Reshaping a minibinder against a bacterial DUF4833 protein

The target, a bacterial DUF4833 domain-containing protein: MKPLNPYAHLFNALHIITRSLNENQVIYEAALDEAGFSINDPVNIYWIMYGKKGTTTAPLNTIEKKIGYGIEITTATREEVGFYVKSLPENPIKAVITRDKDETTARALMYINGEESVVSQIYIKSKSSFPLPKVIYIDITGVSVKTGKEITERITPKK

The starting binder, 63 residues long: MSKNTRPKFSEEQEEKLIKLFLKVFSPEKLFSALDEIFDRGDGNFDKVAAELEKALEELEEED

Here is the predicted structure of the unmutated complex.
């Protein structure tokens, strides 16, 4: 039985962040044009918000972009974008173009338990705590390039 | 609270809030902190700053 990534079927989706705190999610989506990654803004990041009146999207606010859910681009070409989620500076991601027949898509590569993998989901397990919110662990899930099997690494935040 | 847009802070306000967040939370902990602190402050600068000061005070007591 494999874990469900509810957005694995979205065009150009690189990975998602899910959280135990609520059902809202952050989508990291490749911005592609005819030539590959968009030069100016190669990764679109937005919230999917689930509510009583249906599903909506919202941009990251400025602070979320600058810390937390935002990314830092380290390299960028039409074929390849290196970045990391700012709250995960030790877990760099490499987004690459995949061409299959006439289709051009992108996938995100990351080392998971030391194995190069196609990452799909980063899950944040947190504990609602006043006044000091806490993160219990972070699970990074993907599919190992070598074995083709699903793999998950658990990160425990320091202190 | 159902809006797609959020109140914008001035550049000075953003800088102050970022400093406070980084003072209290290591990078990985920012995931939970951003969610909860912004919710508690209802997008209002003074309320968000107050929530961060409460969190800082708690962190220092745990030290």
């Amino acid at each position: 039985m494999k874990p469900l990534n509810p957005y694995a079927h979205l065009f150009n989706a690189l990975h998602i962040i899910t959280r135990s705190l609520n059902e809202n999610q952050v989508i990291y989506e490749a911005a592609l044009d005819e030539a590959g990654f968009s030069i100016n803004d190669p990764v679109n990041i937005y919230w999917i918000m689930y509510g009583k009146k249906g599903t909506t999207t919202a941009p990251l606010n400025t602070i979320e972009k600058k810390i937390g859910y935002g990314i830092e681009i380290t390299t960028a070409t039409r074929e390849e974008v290196g970045f990391y989620v700012k709250s995960l500076p030790e877990n760099p991601i490499k987004a690459v173009i995949t061409r299959d027949k006439d289709e051009t898509t992108a996938r995100a590569l990351m080392y998971i338990n030391g194995e190069e993998s196609v990452v799909s989901q980063i899950y944040i397990k947190s504990k609602s705590s006043f006044p000091l919110p806490k993160v219990i662990y972070i699970d990074i899930t993907g599919v190992s390039v070598k074995t083709g099997k699903e793999i998950t690494e658990r990160i425990t935040p320091k202190k | 609270m159902s809006k797609n847009t959020r109140p914008k802070f001035s550049e000075e306000q953003e800088e102050k809030l970022i400093k406070l967040f980084l003072k209290v939370f290591s990078p990985e902990k920012l995931f939970s902190a951003l969610d909860e602190i912004f919710d508690r402050g209802d997008g209002n600068f003074d309320k968000v700053a107050a929530e961060l000061e409460k969190a800082l005070e708690e962190l220092e007591e745990e030290d």

The site had three main parts. A target helix offered Ile63 and Ile67 to the binder's first helix, a patch around target Tyr69, Leu88 and Ile138 received the start of the second, and the target loop from Phe130 to Pro133 met the second and third. All structures and binding effects here were computed, not measured.

The first candidate changed binder Phe25 to Leu, Phe31 to Asn, Glu36 to Asp and Phe38 to Tyr, and was predicted to bind far worse. Leu25 all but lost the ring's hold on target Leu132 and Pro133, Asn31 reached less of the hydrophobic patch, and the shorter Asp36 dropped a hydrogen bond to target Ser128. The binder shifted, and its new hydrogen bonds apparently could not compensate.

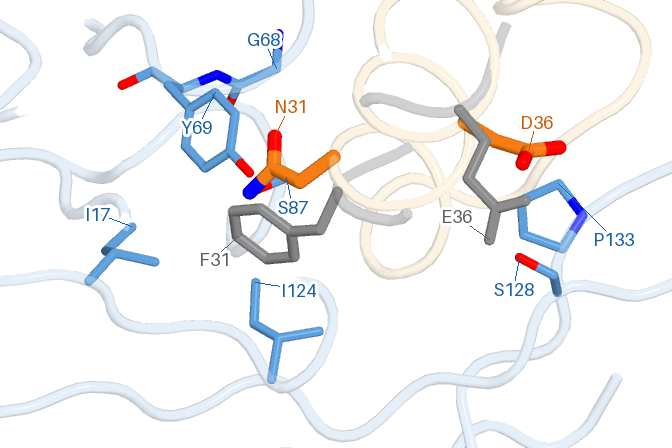
Phe31 to Asn and Glu36 to Asp, with old side chains in gray, new ones in orange, and target residues including Tyr69, Ser87 and Ser128 in blue. Each close-up shows one of several predicted models, with close polar atoms joined by dashes; the text goes by what most predictions agree on, which may be fewer bonds.

Changing Glu14 to Asp and Lys29 to Gln outperformed the start in silico. Asp14, in the first helix, stayed against target Thr62 and Ile63 but lost a hydrogen bond. Gln29, in the second, left the target's tail to hydrogen-bond with the backbone of target Val135, perhaps a steadier partner. Either replacement could have helped, and both were carried forward in the parent sequence, the best design so far.

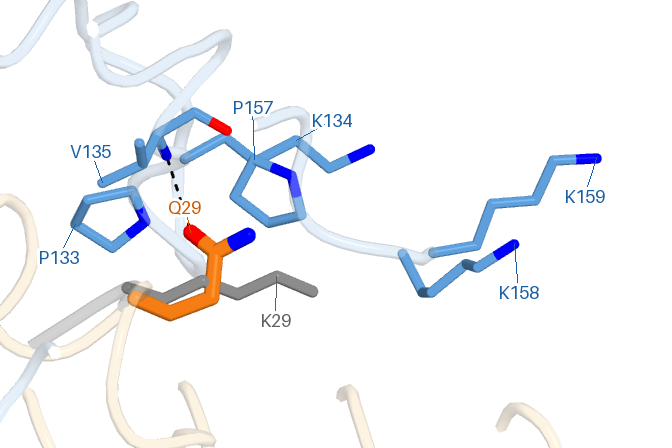
Lys29 to Gln near target Lys134, Val135 and Pro157.

Phe9 to Val with Asp35 to Gln underperformed that parent sequence by a wide margin in silico. Val9, in the binder's opening loop, no longer rested on target Ile63. Neutral Gln35 gave up both a salt bridge to target Arg19 and a hydrogen bond to target Tyr69, suggesting that an acid suited this spot.

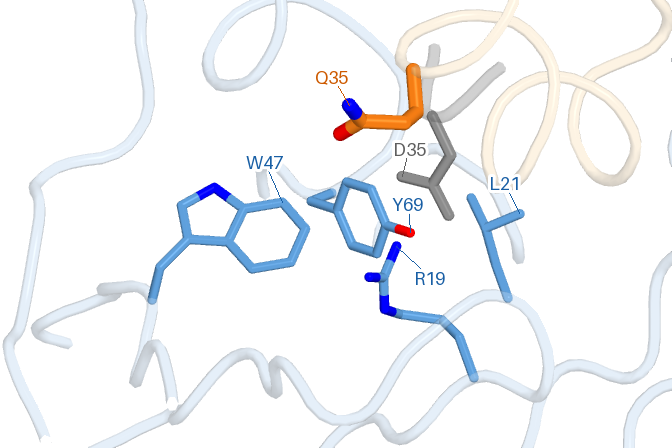
Asp35 to Gln beside target Arg19, Leu21 and Tyr69.

The next candidate combined Lys3 to Asn, Arg6 to Ala, Glu28 to Tyr and Gln29 to Arg, and its predicted binding was much worse. Arg6 had lain against target Trp47 and Met49 while pairing with Glu64, jobs alanine could not do. Tyr28 added hydrophobic contact, but backbone hydrogen bonds from binder positions 28 and 29 to target Ser87 and Val135 disappeared.

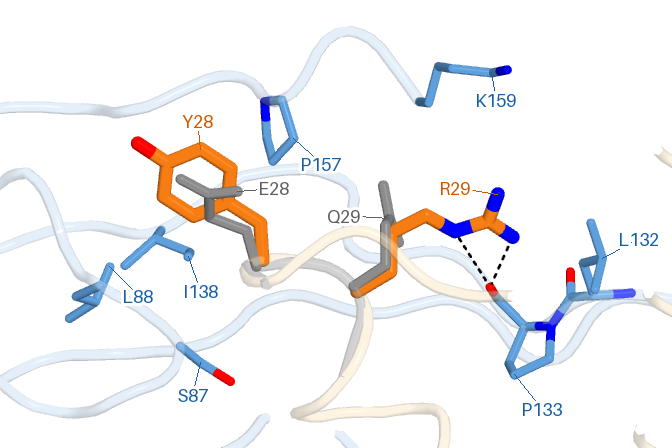
Glu28 to Tyr and Gln29 to Arg among target Leu88, Pro133 and Ile138.

Gln29 to Asn with Leu30 to Glu was also predicted to bind far worse. The shorter amide lost the bond to target Val135. Glu30 left target Ile67 for a hydrogen bond with Ser87, and binder Phe25 moved off the target loop, so the added charge may have disturbed a hydrophobic cluster.

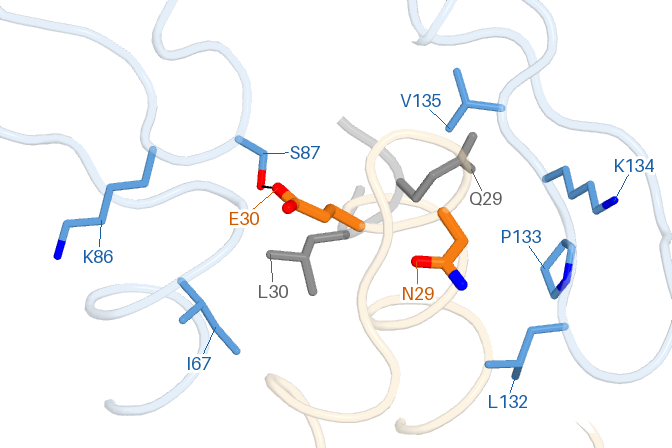
Gln29 to Asn and Leu30 to Glu with target Ile67, Ser87 and Val135.

A candidate carrying Leu17 to Phe and Phe25 to Val underperformed heavily in silico. Phe17 kept the contact with target Ile63, whereas Val25 only grazed target Leu132 and lost Pro133. Valine was probably too small to stand in for the ring.

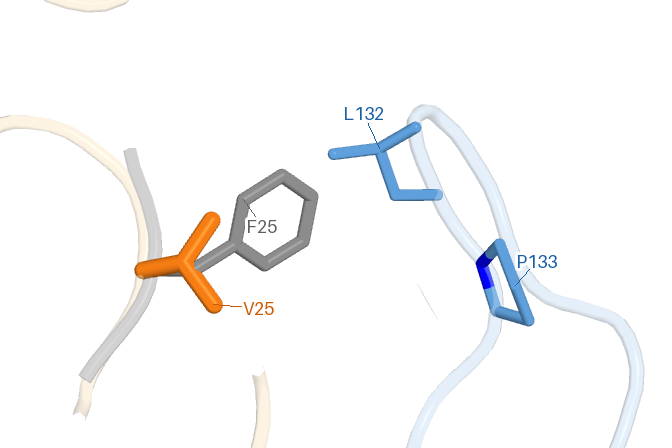
Phe25 to Val next to target Leu132 and Pro133.

Together, Glu28 to Ile, Phe31 to Pro, Glu51 to His and Leu59 to Val were predicted to bind better. Ile28 put a nonpolar side chain against target Leu88, Ile138 and Pro157, plausibly a better match than an acid. Pro31 covered less than phenylalanine but retained target Tyr69, Ser87 and Ile124, and proline is often tolerated near the start of a helix. In the third helix, Val59 gained contact with target Leu132, while His51 remained peripheral. No single replacement could be credited, and all four entered the parent sequence.

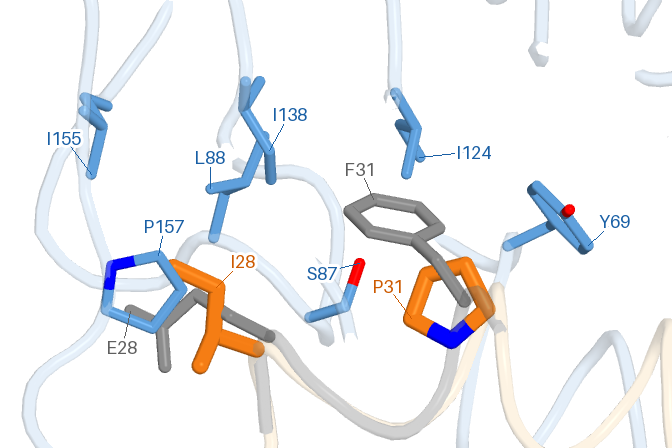
Phe31 to Pro and Glu28 to Ile with target Tyr69, Leu88, Ile124 and Ile138.

Against this updated parent sequence, Phe9 to His with Glu36 to Tyr was predicted to bind much worse. The more polar His9 let go of target Ile63, and nearby binder Arg6 lost its packing and salt bridge. Tyr36 still lay against target Ser128, but without glutamate's hydrogen bond.

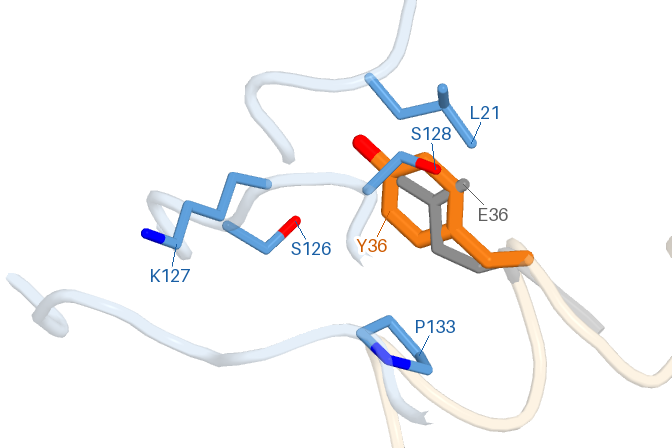
Glu36 to Tyr near target Leu21, Lys127, Ser128 and Pro133.

Lys3 to Gln, Arg6 to Val, Val24 to Phe and Leu34 to Thr gave a large drop in predicted binding. Val6 touched target Asn61 in place of Trp47, Met49 and Glu64. Thr34 moved from target Glu64 to Ile67, and binder Asp35 sat close to the like-charged Glu64. A new contact between Phe24 and target Pro131 was evidently not enough.

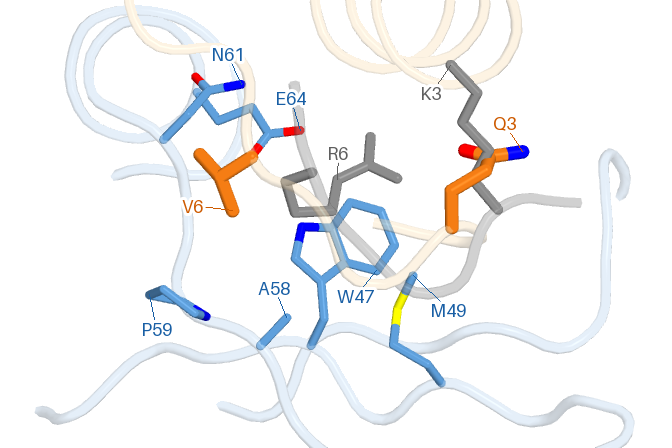
Arg6 to Val and Lys3 to Gln with target Trp47, Met49, Asn61 and Glu64.

The candidate with Ile28 to Tyr and Ala55 to Trp underperformed in silico. Both rings added hydrogen bonds, Tyr28 to target Asn91 and Trp55 to the backbone of target Pro131. However, binder Glu36, Ile37 and Arg40 each lost a contact along that same target loop, so the extra bulk may have spoiled the neighboring fit.

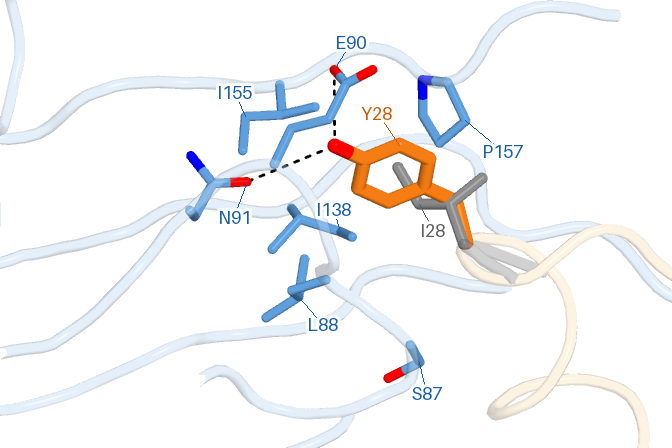
Ile28 to Tyr among target Leu88, Asn91, Ile138 and Pro157.

Predicted binding was likewise worse for Thr5 to Ile, Pro7 to Asp, Leu22 to Gln and Ala55 to Glu. Gln22 and Glu55 kept their contacts but set polar groups against nonpolar target Ile67 and Leu132, respectively. Asp7 traded a backbone hydrogen bond with target Asn61 for bonds to Thr62, while binder Phe9 and Phe21 came away from target Ile63, possibly the greater cost.

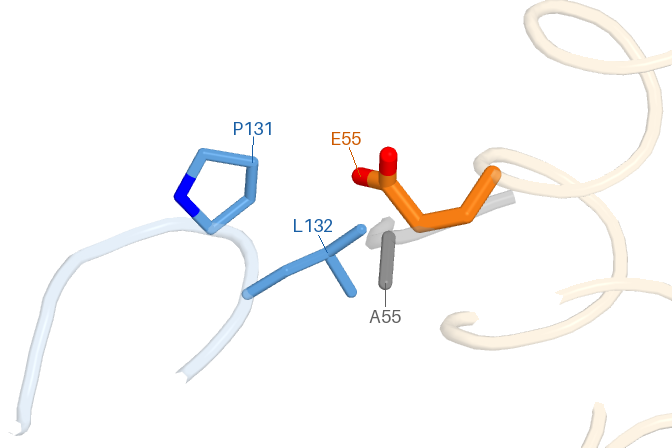
Ala55 to Glu beside target Pro131 and Leu132.

Ser2 to Asn, Pro7 to His, Phe38 to Ile and Arg40 to Asn underperformed the parent sequence in silico. Asn2 found hydrogen bonds to target Asn24 and Tyr50, but His7 lost the one to target Asn61, and Ile38 only brushed target Ile63. Asn40 seemed too short to reach the backbone of target Ser129 and Pro131, which arginine had held.

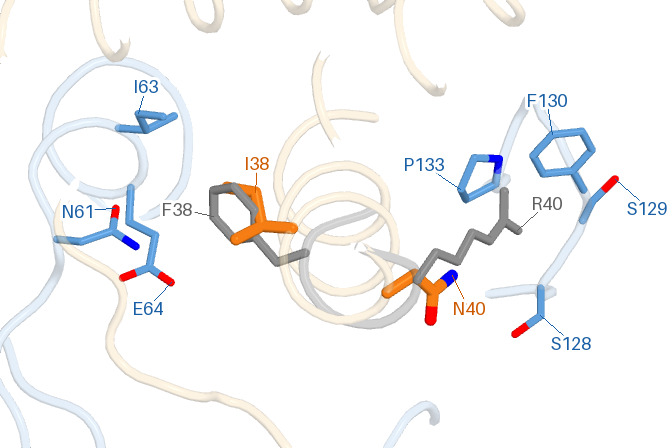
Arg40 to Asn and Phe38 to Ile with target Ile63, Glu64, Ser129 and Phe130.

Another candidate changed Leu17 to Asp, Phe21 to Tyr, Pro31 to Ala and Phe38 to Pro, and was predicted to bind far worse. It could not be placed reliably on the target, leaving its contacts unknown. Leu17, Phe21 and Phe38 had all rested on target Ile63, so a charge in that cluster and a proline late in the second helix were plausible causes.

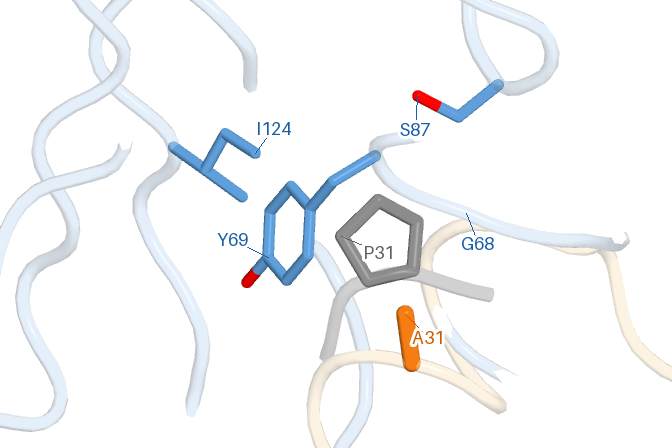
Pro31 to Ala near target Tyr69, Ser87 and Ile124.

Leu17 to Asp, this time with Ile18 to Val, Phe25 to Leu and Leu30 to Phe, also underperformed severely in silico. Again no trustworthy binding arrangement emerged. The original residues had covered target Ile63, Ile67 and Leu132. The shared Asp17 was a natural suspect, although it was never tested alone.

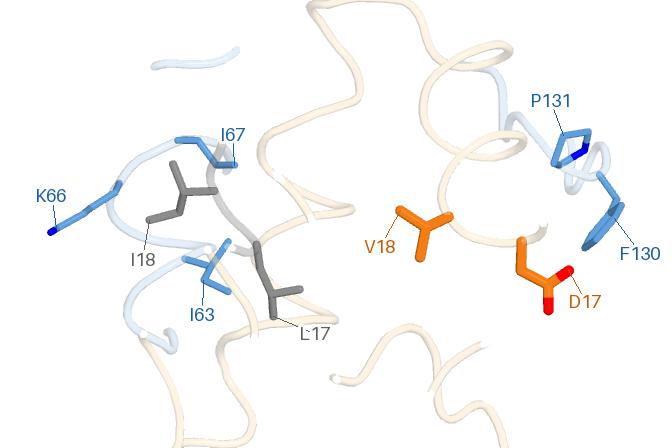
Ile18 to Val and Leu17 to Asp, overlaid on the parent's pose, with target Ile63, Lys66 and Ile67.

Asp14 to Ser with Lys54 to Tyr left predicted binding essentially unchanged. Ser14 still met target Thr62 and Ile63, and Tyr54 still met target Phe130 and Pro131, suggesting that neither original charge was essential. The parent sequence was retained.

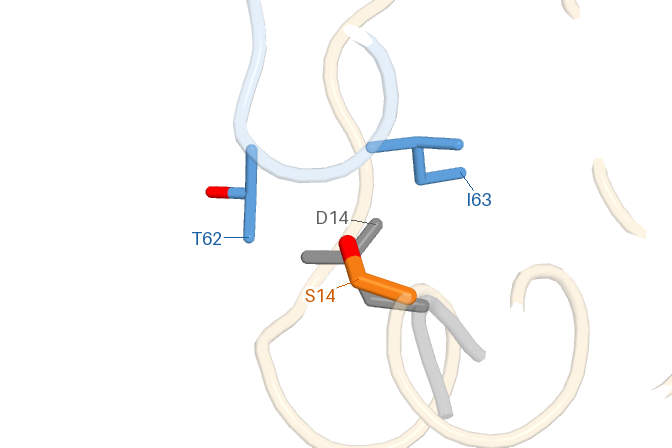
Asp14 to Ser beside target Thr62 and Ile63.

With Thr5 to Leu, Arg6 to Lys, Asp14 to His and Ser32 to Leu, the binder was predicted to bind far worse. Leu32 made fuller contact around target Ile124 and Val135, but the binder shifted and His14 lost target Thr62. Despite its positive charge, Lys6 kept none of arginine's contacts, hinting that the flat guanidinium group mattered.

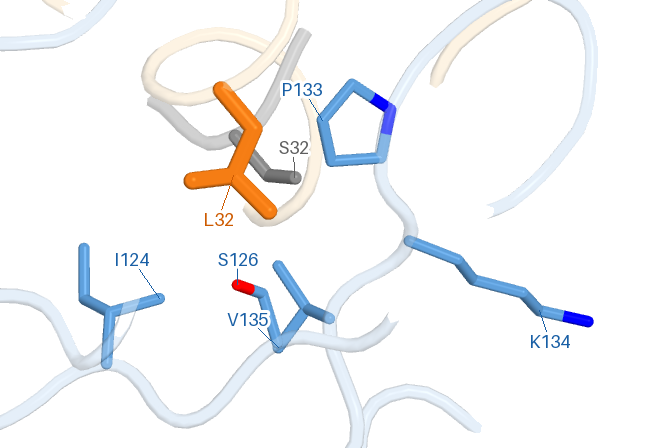
Ser32 to Leu among target Ile124, Ser126, Pro133 and Val135.

The best design overall was the seventh candidate, predicted to bind far better than the start and with a confidently modelled interface. It carried Glu14 to Asp, Glu28 to Ile, Lys29 to Gln, Phe31 to Pro, Glu51 to His and Leu59 to Val.

Its sequence: MSKNTRPKFSEEQDEKLIKLFLKVFSPIQLPSALDEIFDRGDGNFDKVAAHLEKALEEVEEED

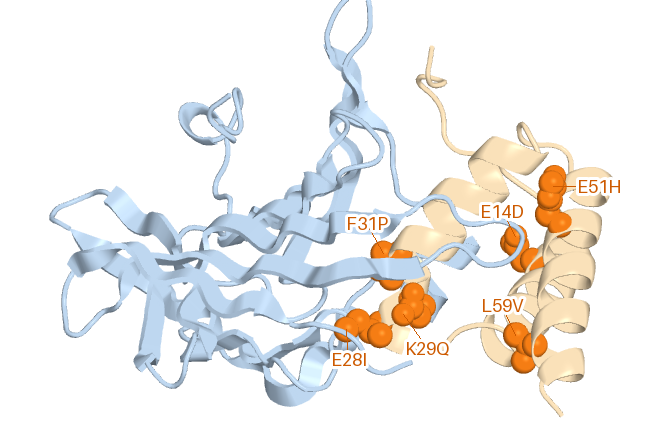
The final complex, with the target in pale blue, the binder in pale orange and side chains that differ from the start as orange spheres.

Because replacements always came in groups, preferences at single positions remained inferences. The predictions favored a hydrophobic cover for target Ile63 and Ile67, built from binder Phe9, Leu17, Ile18, Phe21, Leu22, Leu30 and Phe38, with binder Phe25 and Val59 against target Leu132. In the patch around target Tyr69 and Ile138, they favored the compact, nonpolar binder pair Ile28 and Pro31. The preferred polar anchors were binder Arg6 for target Trp47, Met49 and Glu64, binder Asp35 for target Arg19, binder Glu36 for target Ser128, and binder Gln29 and Arg40 for the target backbone.

Binder positions 14 and 54 appeared to allow some variation. The predictions went against candidates that replaced binder Arg6 or Pro7, shrank Phe9 or Phe25, enlarged Ala55, placed tyrosine at position 28, or put charge into the hydrophobic cover, even when new contacts formed elsewhere.